# Varying an antibody Fv against the N-terminal domain of RimO

The target was the MTTase N-terminal domain of the ribosomal protein uS12 methylthiotransferase RimO from Syntrophobacter fumaroxidans: KSAALVSLGCAKNLVDSESMVSQLIELGYEMTPEVSQAALILVNTCGFLESAVRESIDTVLQLAGYKASGSCEKLVVAGCMVQRYGKKLLGLLPEVDLFLGTSHCHALKSFIRDHEA

The starting Fv was: VH: EVQLVESGGGLVQPGRSLRLSCTASGFTFRSYQMDWVRQAPGKGLEWVAEIQNKLISYHTEYAESVKGRFTISRDDSKSIVYLQMNSLRTEDTALYYCTRDPHPPSENIPPGDGGVWGKGTTVTVSS VL: DIQMTQSPSSVSASVGDRVTITCRASQSIGDLLNWYQQKPGKAPKLLIYKASSLQSGVPSRFSGSGSGTDFTLTISSLQPEDFASYFCQQDDGYGSTFGGGTKVEME

The two are predicted to dock like this:
């Protein structure tokens, strides 16, 4: 099973992305640059500017298209946008399986395990 | 029929602990943010705590007046939200309401009639 | 830590009157403000969400307006069942804050 990271934006995301990728590997995922073929897509967002938020939403909606194609089974959105907007993202991004704010990036593995059960 | 039923209130001495429970029925509990809101006798409403659904990582927030003393949690399998209240003070005396957040969990679900509030459970902290 | 200043704290009015209640947030909250009605001994009832969206089953005489920091609840023609307390609630980001409330009383 494969996972892809889509990193939107800022250098502040790097440590969180590295932590989350490590957790996916611990779950048995193989990381791939081929987003279209990944069973799990992790999007690490930036929410510093309003324009970055709009771009993040648009990107996530594009990536959600891979759930319809049958490649993507899980779409996970993490980072600053989630930390900032929380529940307000639910109606905008209905295909997303898990939202993780920056305060919860360390717990990705446990949330994925619970979602699978 | 959407219902929230609080329980666990009572008379306790300052410094003691109490756990409130709120049992939900009639809606997809796991999809909603849940909150506790309290109202002291003759006073206005004070938000106490919130817990997000699983999709928002069960993120919790607390009013400054209770932070460090109260813990909100939920059990989606039982459709129950809890409020663990430690180190209780006389100013925590109030009717505690369990509430379902009015923000819809998706664009296709209306927020529901009048927002969903329970009847509340009374906590009295007194010597 | 967003403070909600609600005014007036009470208003005396007659059936048929137009009643206006305001809330001011200490910082911009966009349109993320709810309005509630509460009658004695009862749980609050949601009237307006997202500043101006009327909750299902709420009469059209209730309306909400505003964005940013200044918000208004208007009752266009007060009815006997509208004598109650009203609260605003900010819902921006995480956490929440209620205004101090406004009691609408019969003159």
């Amino acid at each position: 099973k494969s996972a892809a990271l889509v990193s939107l934006g800022c250098a502040k995301n790097l440590v969180d992305s590295e932590s989350m990728v490590s957790q996916l590997i611990e779950l048995g995922y193989e990381m791939t640059p081929e987003v279209s073929q990944a069973a799990l897509i992790l999007v690490n967002t930036c929410g510093f500017l309003e324009s970055a938020v709009r771009e993040s939403i648009d990107t996530v909606l594009q990536l959600a298209g891979y759930k319809a194609s049958g490649s993507c089974e899980k779409l996970v959105v993490a980072g600053c946008m989630v930390q900032r907007y929380g529940k307000k993202l639910l109606g905008l991004l209905p295909e997303v399986d898990l939202f993780l704010g920056t305060s919860h990036c360390h717990a990705l593995k446990s949330f994925i395990r619970d979602h699978e059960a | 029929e959407v219902q929230l039923v609080e329980s666990g209130g009572g008379l306790v001495q300052p410094g003691r602990s109490l756990r409130l429970s709120c049992t939900a029925s009639g809606f997809t509990f796991r999809s909603y943010q849940m909150d506790w809101v309290r109202q002291a006798p003759g006073k206005g409403l004070e938000w106490v705590a919130e817990i997000q659904n699983k999709l928002i990582s069960y993120h919790t927030e607390y009013a400054e007046s209770v932070k460090g003393r109260f813990t909100i949690s939920r059990d989606d399998s039982k459709s129950i939200v809890y409020l663990q209240m430690n180190s209780l003070r006389t100013e925590d005396t109030a009717l505690y309401y369990c509430t379902r957040d009015p923000h819809p969990p998706s664009e296709n679900i209306p927020p529901g009639d009048g927002g969903v509030w329970g009847k509340g459970t009374t906590v009295t902290v007194s010597s | 830590d967003i403070q909600m200043t609600q005014s007036p704290s009470s208003v005396s009015a007659s059936v048929g009157d137009r009643v206006t209640i305001t809330c001011r947030a200490s910082q911009s909250i966009g349109d993320l403000l709810n309005w509630y009605q509460q009658k004695p001994g009862k749980a609050p009832k949601l009237l307006i969400y997202k500043a101006s969206s009327l909750q299902s089953g709420v009469p059209s005489r209730f309306s909400g307006s505003g964005s940013g920091t200044d918000f208004t609840l208007t009752i266009s023609s007060l009815q006997p069942e509208d004598f109650a307390s009203y609260f605003c609630q900010q819902d921006d980001g995480y956490g929440s804050t209620f205004g101090g409330g406004t009691k609408v009383e019969m003159e």

The site of interest ran from a helical stretch bearing Lys87, Lys88 and Leu90, through a loop containing Pro94 and Val96, into the strand from Leu98 to Leu100, with His104 and Phe111 beyond. Antibody residues are marked VH or VL and numbered sequentially along each chain; unmarked residues are the target's. All structures and binding effects here were predicted by computer, and none was measured at the bench.

Each trial was compared with the parent, the best design up to that point. The first parent, the starting Fv, could not be placed reliably on the target.

## Trial 1

Changing VH histidine 103 to glutamine, in CDR-H3, was predicted to impair binding. Neither version had a dependable pose, so no contact could explain the loss.

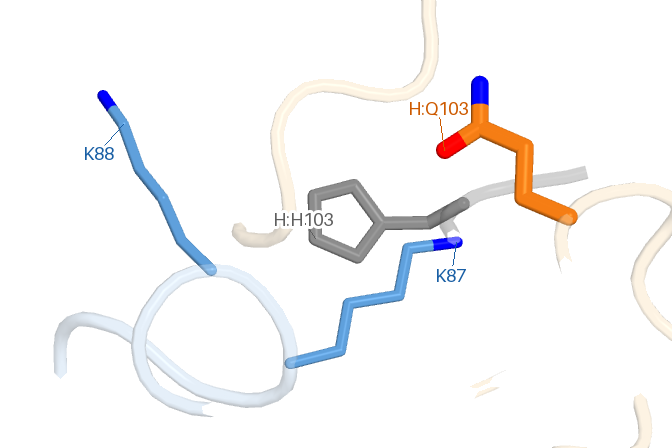
VH histidine 103 to glutamine, with the old side chain gray, the new one orange, and target Lys87 and Lys88 blue. Dashes in these pictures mark polar contacts in a single prediction; the description keeps to bonds found in a majority of the models.

## Trial 2

In CDR-H2, VH isoleucine 56 to threonine with VH serine 57 to arginine was computed to be unfavorable. The loop became more polar and more positive, and the Fv's placement stayed uncertain.

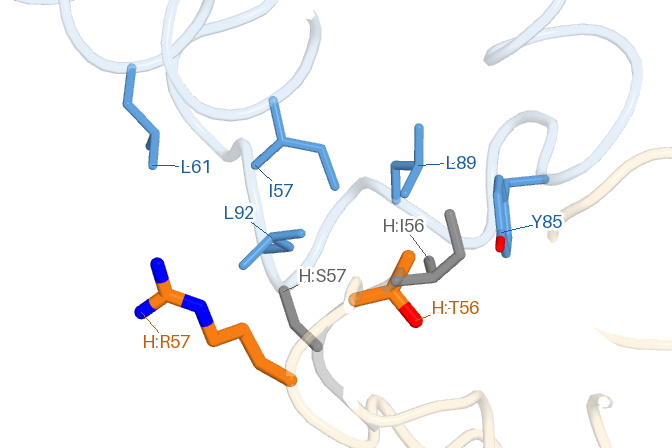
VH isoleucine 56 to threonine and serine 57 to arginine near target Tyr85, Leu89 and Leu92, with the parent overlaid on the new pose.

## Trial 3

VH glutamine 33 to tyrosine in CDR-H1, together with VH proline 105 to lysine in CDR-H3, was predicted to diminish binding. Without a credible complex, the cause remained unclear.

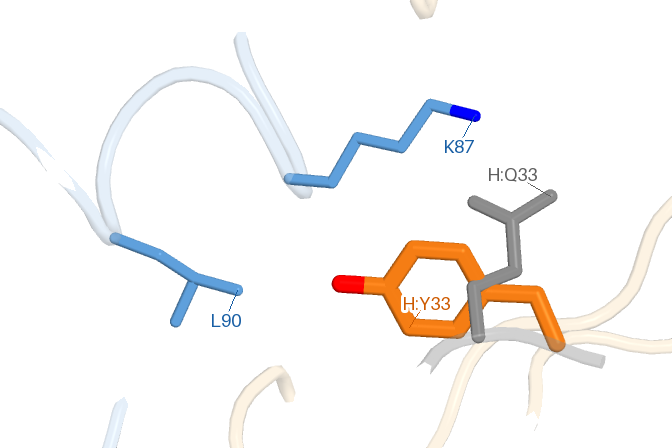
VH glutamine 33 to tyrosine, with target Lys87 and Leu90.

## Trial 4

With VH proline 105 to glutamate and, in CDR-L3, VL glycine 93 to glutamate, the Fv was less likely to bind, by the model. The added acids brought no defined binding mode.

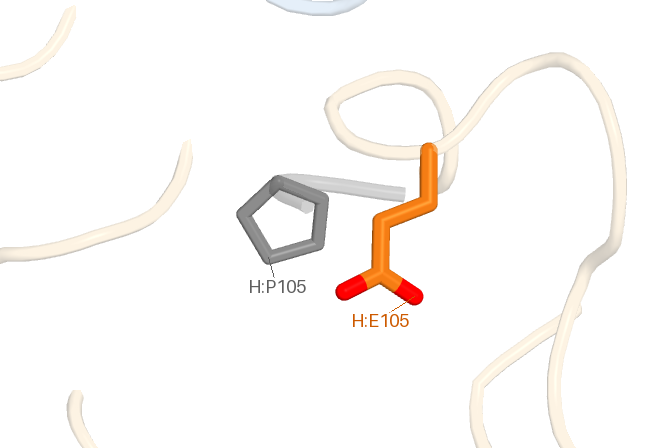
VH proline 105 to glutamate, with the parent overlaid on the new pose and no target residue near enough to draw.

## Trial 5

VL aspartate 92 to leucine was predicted to be deleterious. It replaced a charge in CDR-L3 with a hydrophobic group, but the pose was too uncertain to interpret.

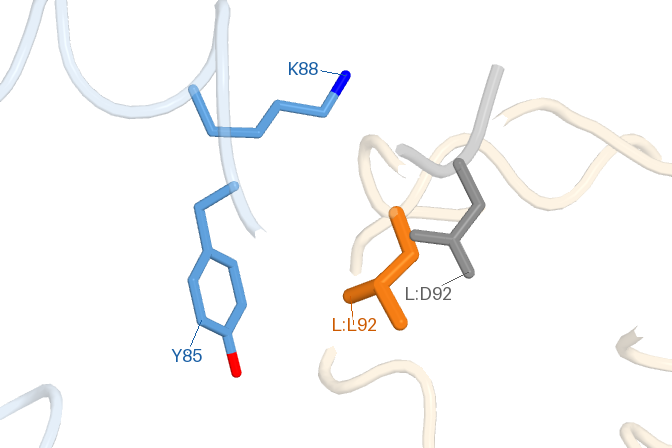
VL aspartate 92 to leucine, with target Tyr85 and Lys88.

## Trial 6

Pairing VL aspartate 92 to glutamate with VL glycine 93 to phenylalanine was computed to be unfavorable. Keeping the charge and adding a neighboring aromatic ring left the complex unresolved.

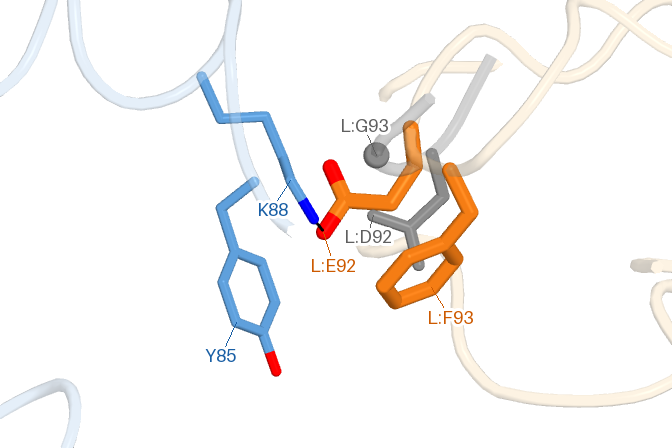
VL aspartate 92 to glutamate and glycine 93 to phenylalanine near target Tyr85 and Lys88, with the parent overlaid on the new pose.

## Trial 7

VH isoleucine 56 to glycine plus VH serine 57 to aspartate was predicted to impair binding. Again there were no trustworthy contacts to read, and the starting Fv remained the parent.

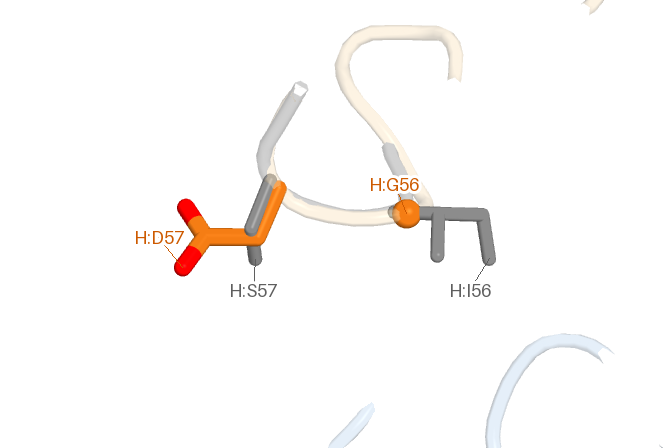
VH isoleucine 56 to glycine and serine 57 to aspartate, with the parent overlaid on the new pose and no target residue in range.

## Trial 8

VH leucine 55 to lysine, in CDR-H2, was predicted to boost binding greatly. The Fv now took a well-defined pose. VH Lys55 lay against Leu90 and Asp97 and hydrogen-bonded to the backbone of Val96, while its own main chain paired with that of Phe99.

Lysine probably suited this spot because its methylenes can cover a hydrophobic surface while its amine reaches a backbone carbonyl. A leucine side chain can do only the first job. This variant became the parent.

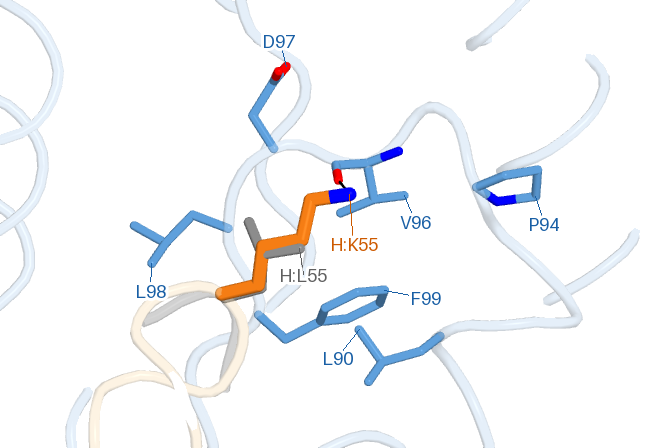
VH leucine 55 to lysine, with target Leu90, Val96, Asp97 and Phe99.

## Trial 9

VH lysine 54 to arginine with VH serine 57 to leucine made binding less likely, by the model. VH residue 54 only grazed the target in either form. VH Ser57 had hydrogen-bonded to the Phe99 backbone and rested against His104 and Phe111; leucine touched Leu98, Leu100 and Phe111 but gave up that bond.

Elsewhere, VH Tyr58 left Phe111 and VL Tyr94 lost its bond to the Val82 backbone, while VH Lys55 gained one to the Pro94 backbone and VH Asp101 met Lys87. The missing hydroxyl was a plausible cause, though it was not tested alone.

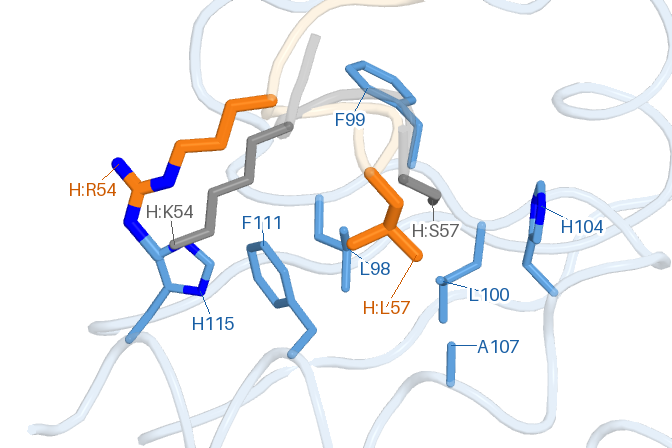
VH serine 57 to leucine and lysine 54 to arginine, with target Leu98, Phe99, Leu100 and Phe111.

## Trial 10

VH histidine 103 to leucine was predicted to be roughly neutral, and the parent was kept. The histidine had leaned on Lys87, whereas leucine found no lasting partner; VH Lys55 meanwhile gained a hydrogen bond to the Pro94 backbone. The histidine's contact was apparently either minor or compensated.

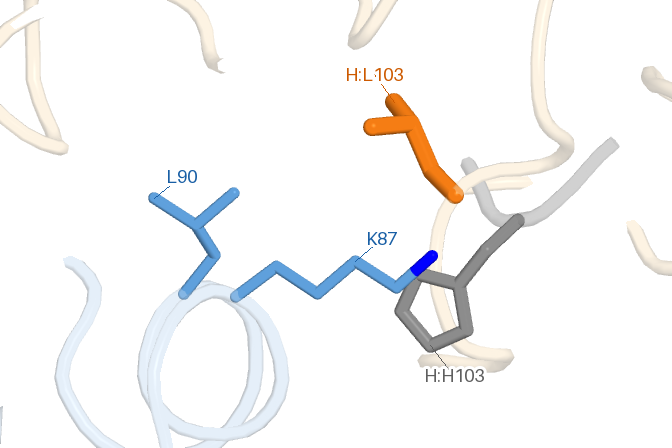
VH histidine 103 to leucine, with target Lys87 and Leu90.

## Trial 11

Combining VH lysine 55 to isoleucine with VH histidine 103 to tyrosine was computed to be strongly unfavorable. The defined pose disappeared. Isoleucine lacks the amine that had reached Val96, and its β-branch may have hindered the pairing with Phe99, but a bulkier ring beside Lys87 could also have contributed.

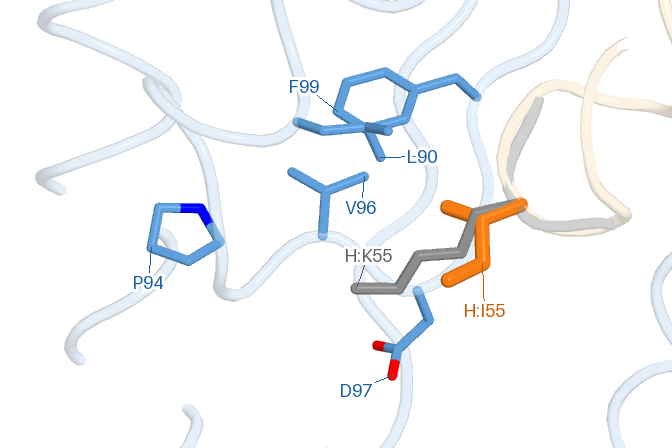
VH lysine 55 to isoleucine, with target Leu90, Val96 and Phe99.

## Trial 12

VH glutamate 107 to proline in CDR-H3, with VL leucine 32 to aspartate in CDR-L1, was predicted to improve binding. The glutamate had only brushed Gly91, whereas the proline settled against Pro94. VL Leu32 had simply touched Lys88, and the aspartate formed a salt bridge with it.

Both exchanges made chemical sense, ring against ring and acid against base, but their shares could not be separated. Both were carried into the new parent.

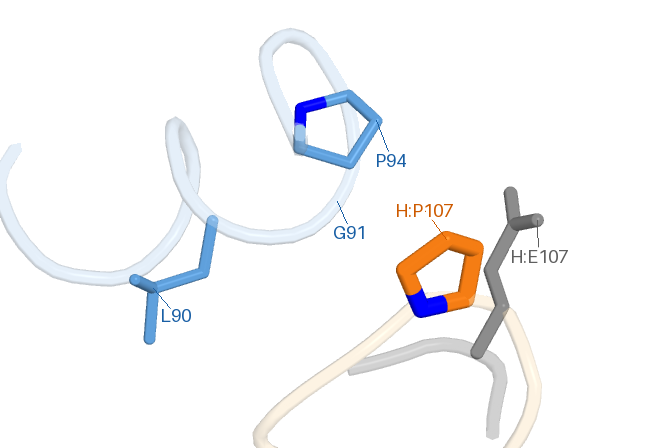
VH glutamate 107 to proline, with target Leu90, Gly91 and Pro94.

## Trial 13

Changing VH lysine 55 to leucine, the starting residue, was predicted to diminish binding. Leucine kept the Leu90 contact and the main-chain bond with Phe99, and touched Asp97, but the hydrogen bond to Val96 was gone. That pointed to the amine as lysine's advantage. The pose survived with leucine this time, perhaps supported by the changes from trial 12.

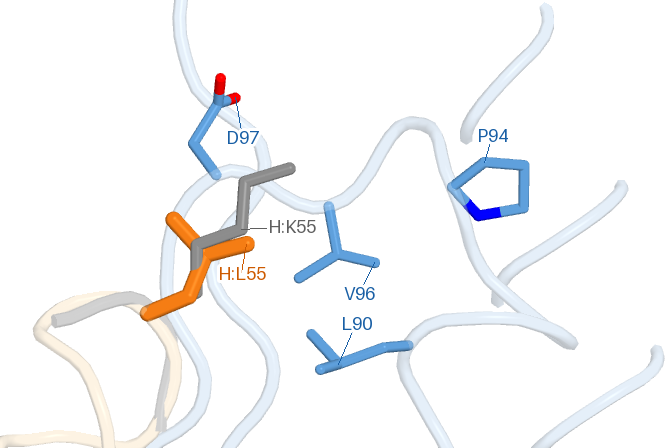
VH lysine 55 to leucine, with target Leu90, Pro94, Val96 and Asp97.

## Trial 14

With VH glutamine 33 to arginine and VH lysine 55 to isoleucine, the Fv was far less likely to bind, by the model. It no longer docked in a reliable way. VH Gln33 had hydrogen-bonded to Lys87, which an arginine might repel. Both variants with VH Ile55 lost the pose, casting suspicion on that residue, although each carried another change.

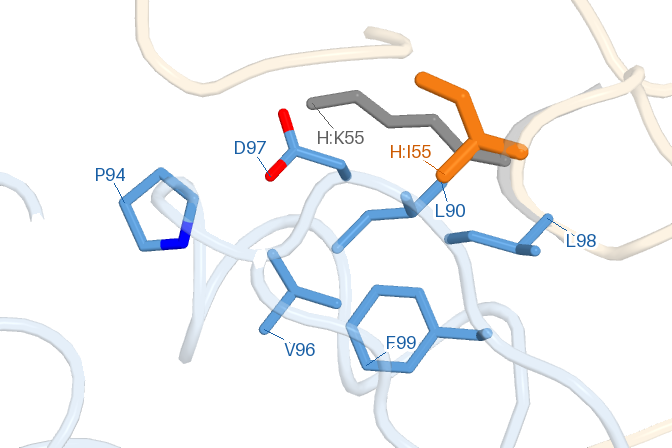
VH lysine 55 to isoleucine, with target Leu90, Val96, Leu98 and Phe99.

## Trial 15

VH asparagine 53 to tryptophan plus VH serine 57 to threonine, both in CDR-H2, was predicted to be deleterious. Despite its size, tryptophan only skimmed Leu90, as asparagine had. Threonine kept His104 and Phe111 and added Leu100, but lost the bond to the Phe99 backbone, possibly because its methyl group displaced the hydroxyl.

VH Lys55 gained contact with Phe99, while VH His59 parted from His104 and VH His103 from Lys87. Either change could have caused these shifts.

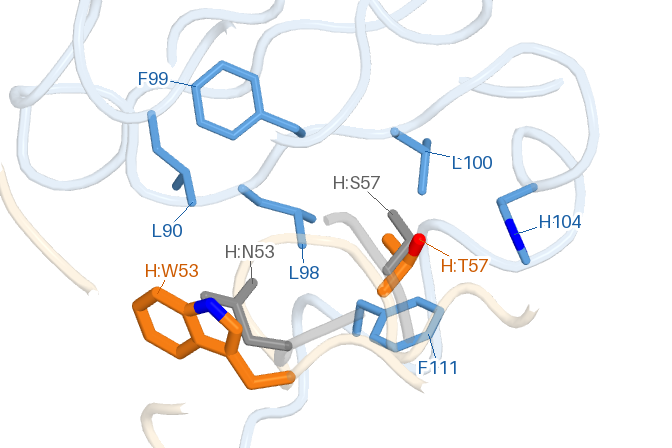
VH serine 57 to threonine and asparagine 53 to tryptophan, with target Leu90, Phe99, His104 and Phe111.

## Trial 16

VH isoleucine 56 to valine with VH proline 107 to leucine was computed to be unfavorable. Isoleucine had nestled among Gly86, Lys87, Leu90 and Phe99, and the shorter valine reached only Gly86 and Leu90. VH Leu107 met Gly91 instead of Pro94. A poorer fit at either position could have accounted for the result.

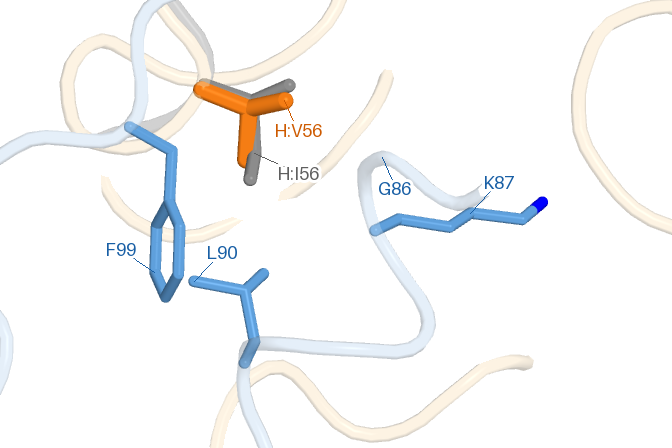
VH isoleucine 56 to valine, with target Gly86, Lys87, Leu90 and Phe99.

## Trial 17

VH isoleucine 56 to leucine together with VL aspartate 92 to tyrosine was predicted to be beneficial, and both were kept. Leucine touched the same residues as isoleucine, and VH Lys55 gained a hydrogen bond to the Pro94 backbone. Yet the salt bridge from VL Asp92 to Lys88 was lost, the tyrosine made no consistent contact, and VL Lys50 in CDR-L2 now sat near the like-charged Lys88.

Leucine may have let CDR-H2 seat better, but the contacts did not clearly explain the gain.

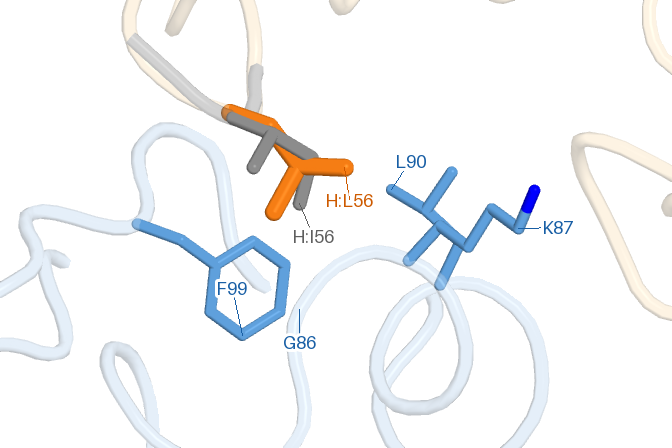
VH isoleucine 56 to leucine, with target Gly86, Lys87, Leu90 and Phe99.

## The final design and what the target wants

The trial 17 variant ranked best and was far more likely to bind than the start, by the model. It carried VH Lys55, VH Leu56, VH Pro107, VL Asp32 and VL Tyr92 in a confidently predicted interface.

Its sequence was: VH: EVQLVESGGGLVQPGRSLRLSCTASGFTFRSYQMDWVRQAPGKGLEWVAEIQNKKLSYHTEYAESVKGRFTISRDDSKSIVYLQMNSLRTEDTALYYCTRDPHPPSPNIPPGDGGVWGKGTTVTVSS VL: DIQMTQSPSSVSASVGDRVTITCRASQSIGDDLNWYQQKPGKAPKLLIYKASSLQSGVPSRFSGSGSGTDFTLTISSLQPEDFASYFCQQDYGYGSTFGGGTKVEME

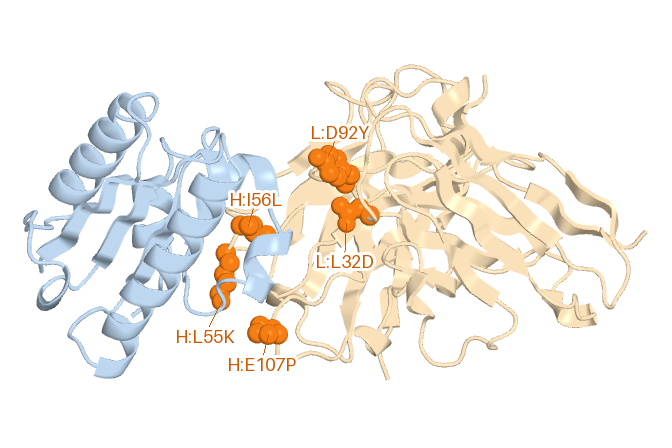
The final complex, with the target pale blue, the Fv pale orange and side chains that differ from the start as orange spheres.

The predictions favored a CDR-H2 laid along the target's strand at Phe99. The clearest preference was lysine at VH 55, covering Leu90 and bonding to the Pro94 and Val96 backbones. Paired changes suggested a leucine-sized aliphatic residue at VH 56 and a small hydrogen-bonding serine at VH 57. VH Tyr58 and VH His59 extended this surface to Phe111 and His104.

The favored design also met the target's lysines with acidic and polar groups: VH Gln33, VH Asp101 and VL Asp91 around Lys87, and VL Asp32 at Lys88. VH Pro107 covered Gly91 and Pro94, and VL Tyr94 bonded to the Val82 and Gln83 backbones. The histidine at VH 103 and the acid at VL 92 appeared replaceable once the pose was established.

The predictions argued against a purely hydrophobic residue at VH 55 and, less certainly, against shortening VH 56, enlarging VH 57 or placing a positive charge at VH 33 beside Lys87.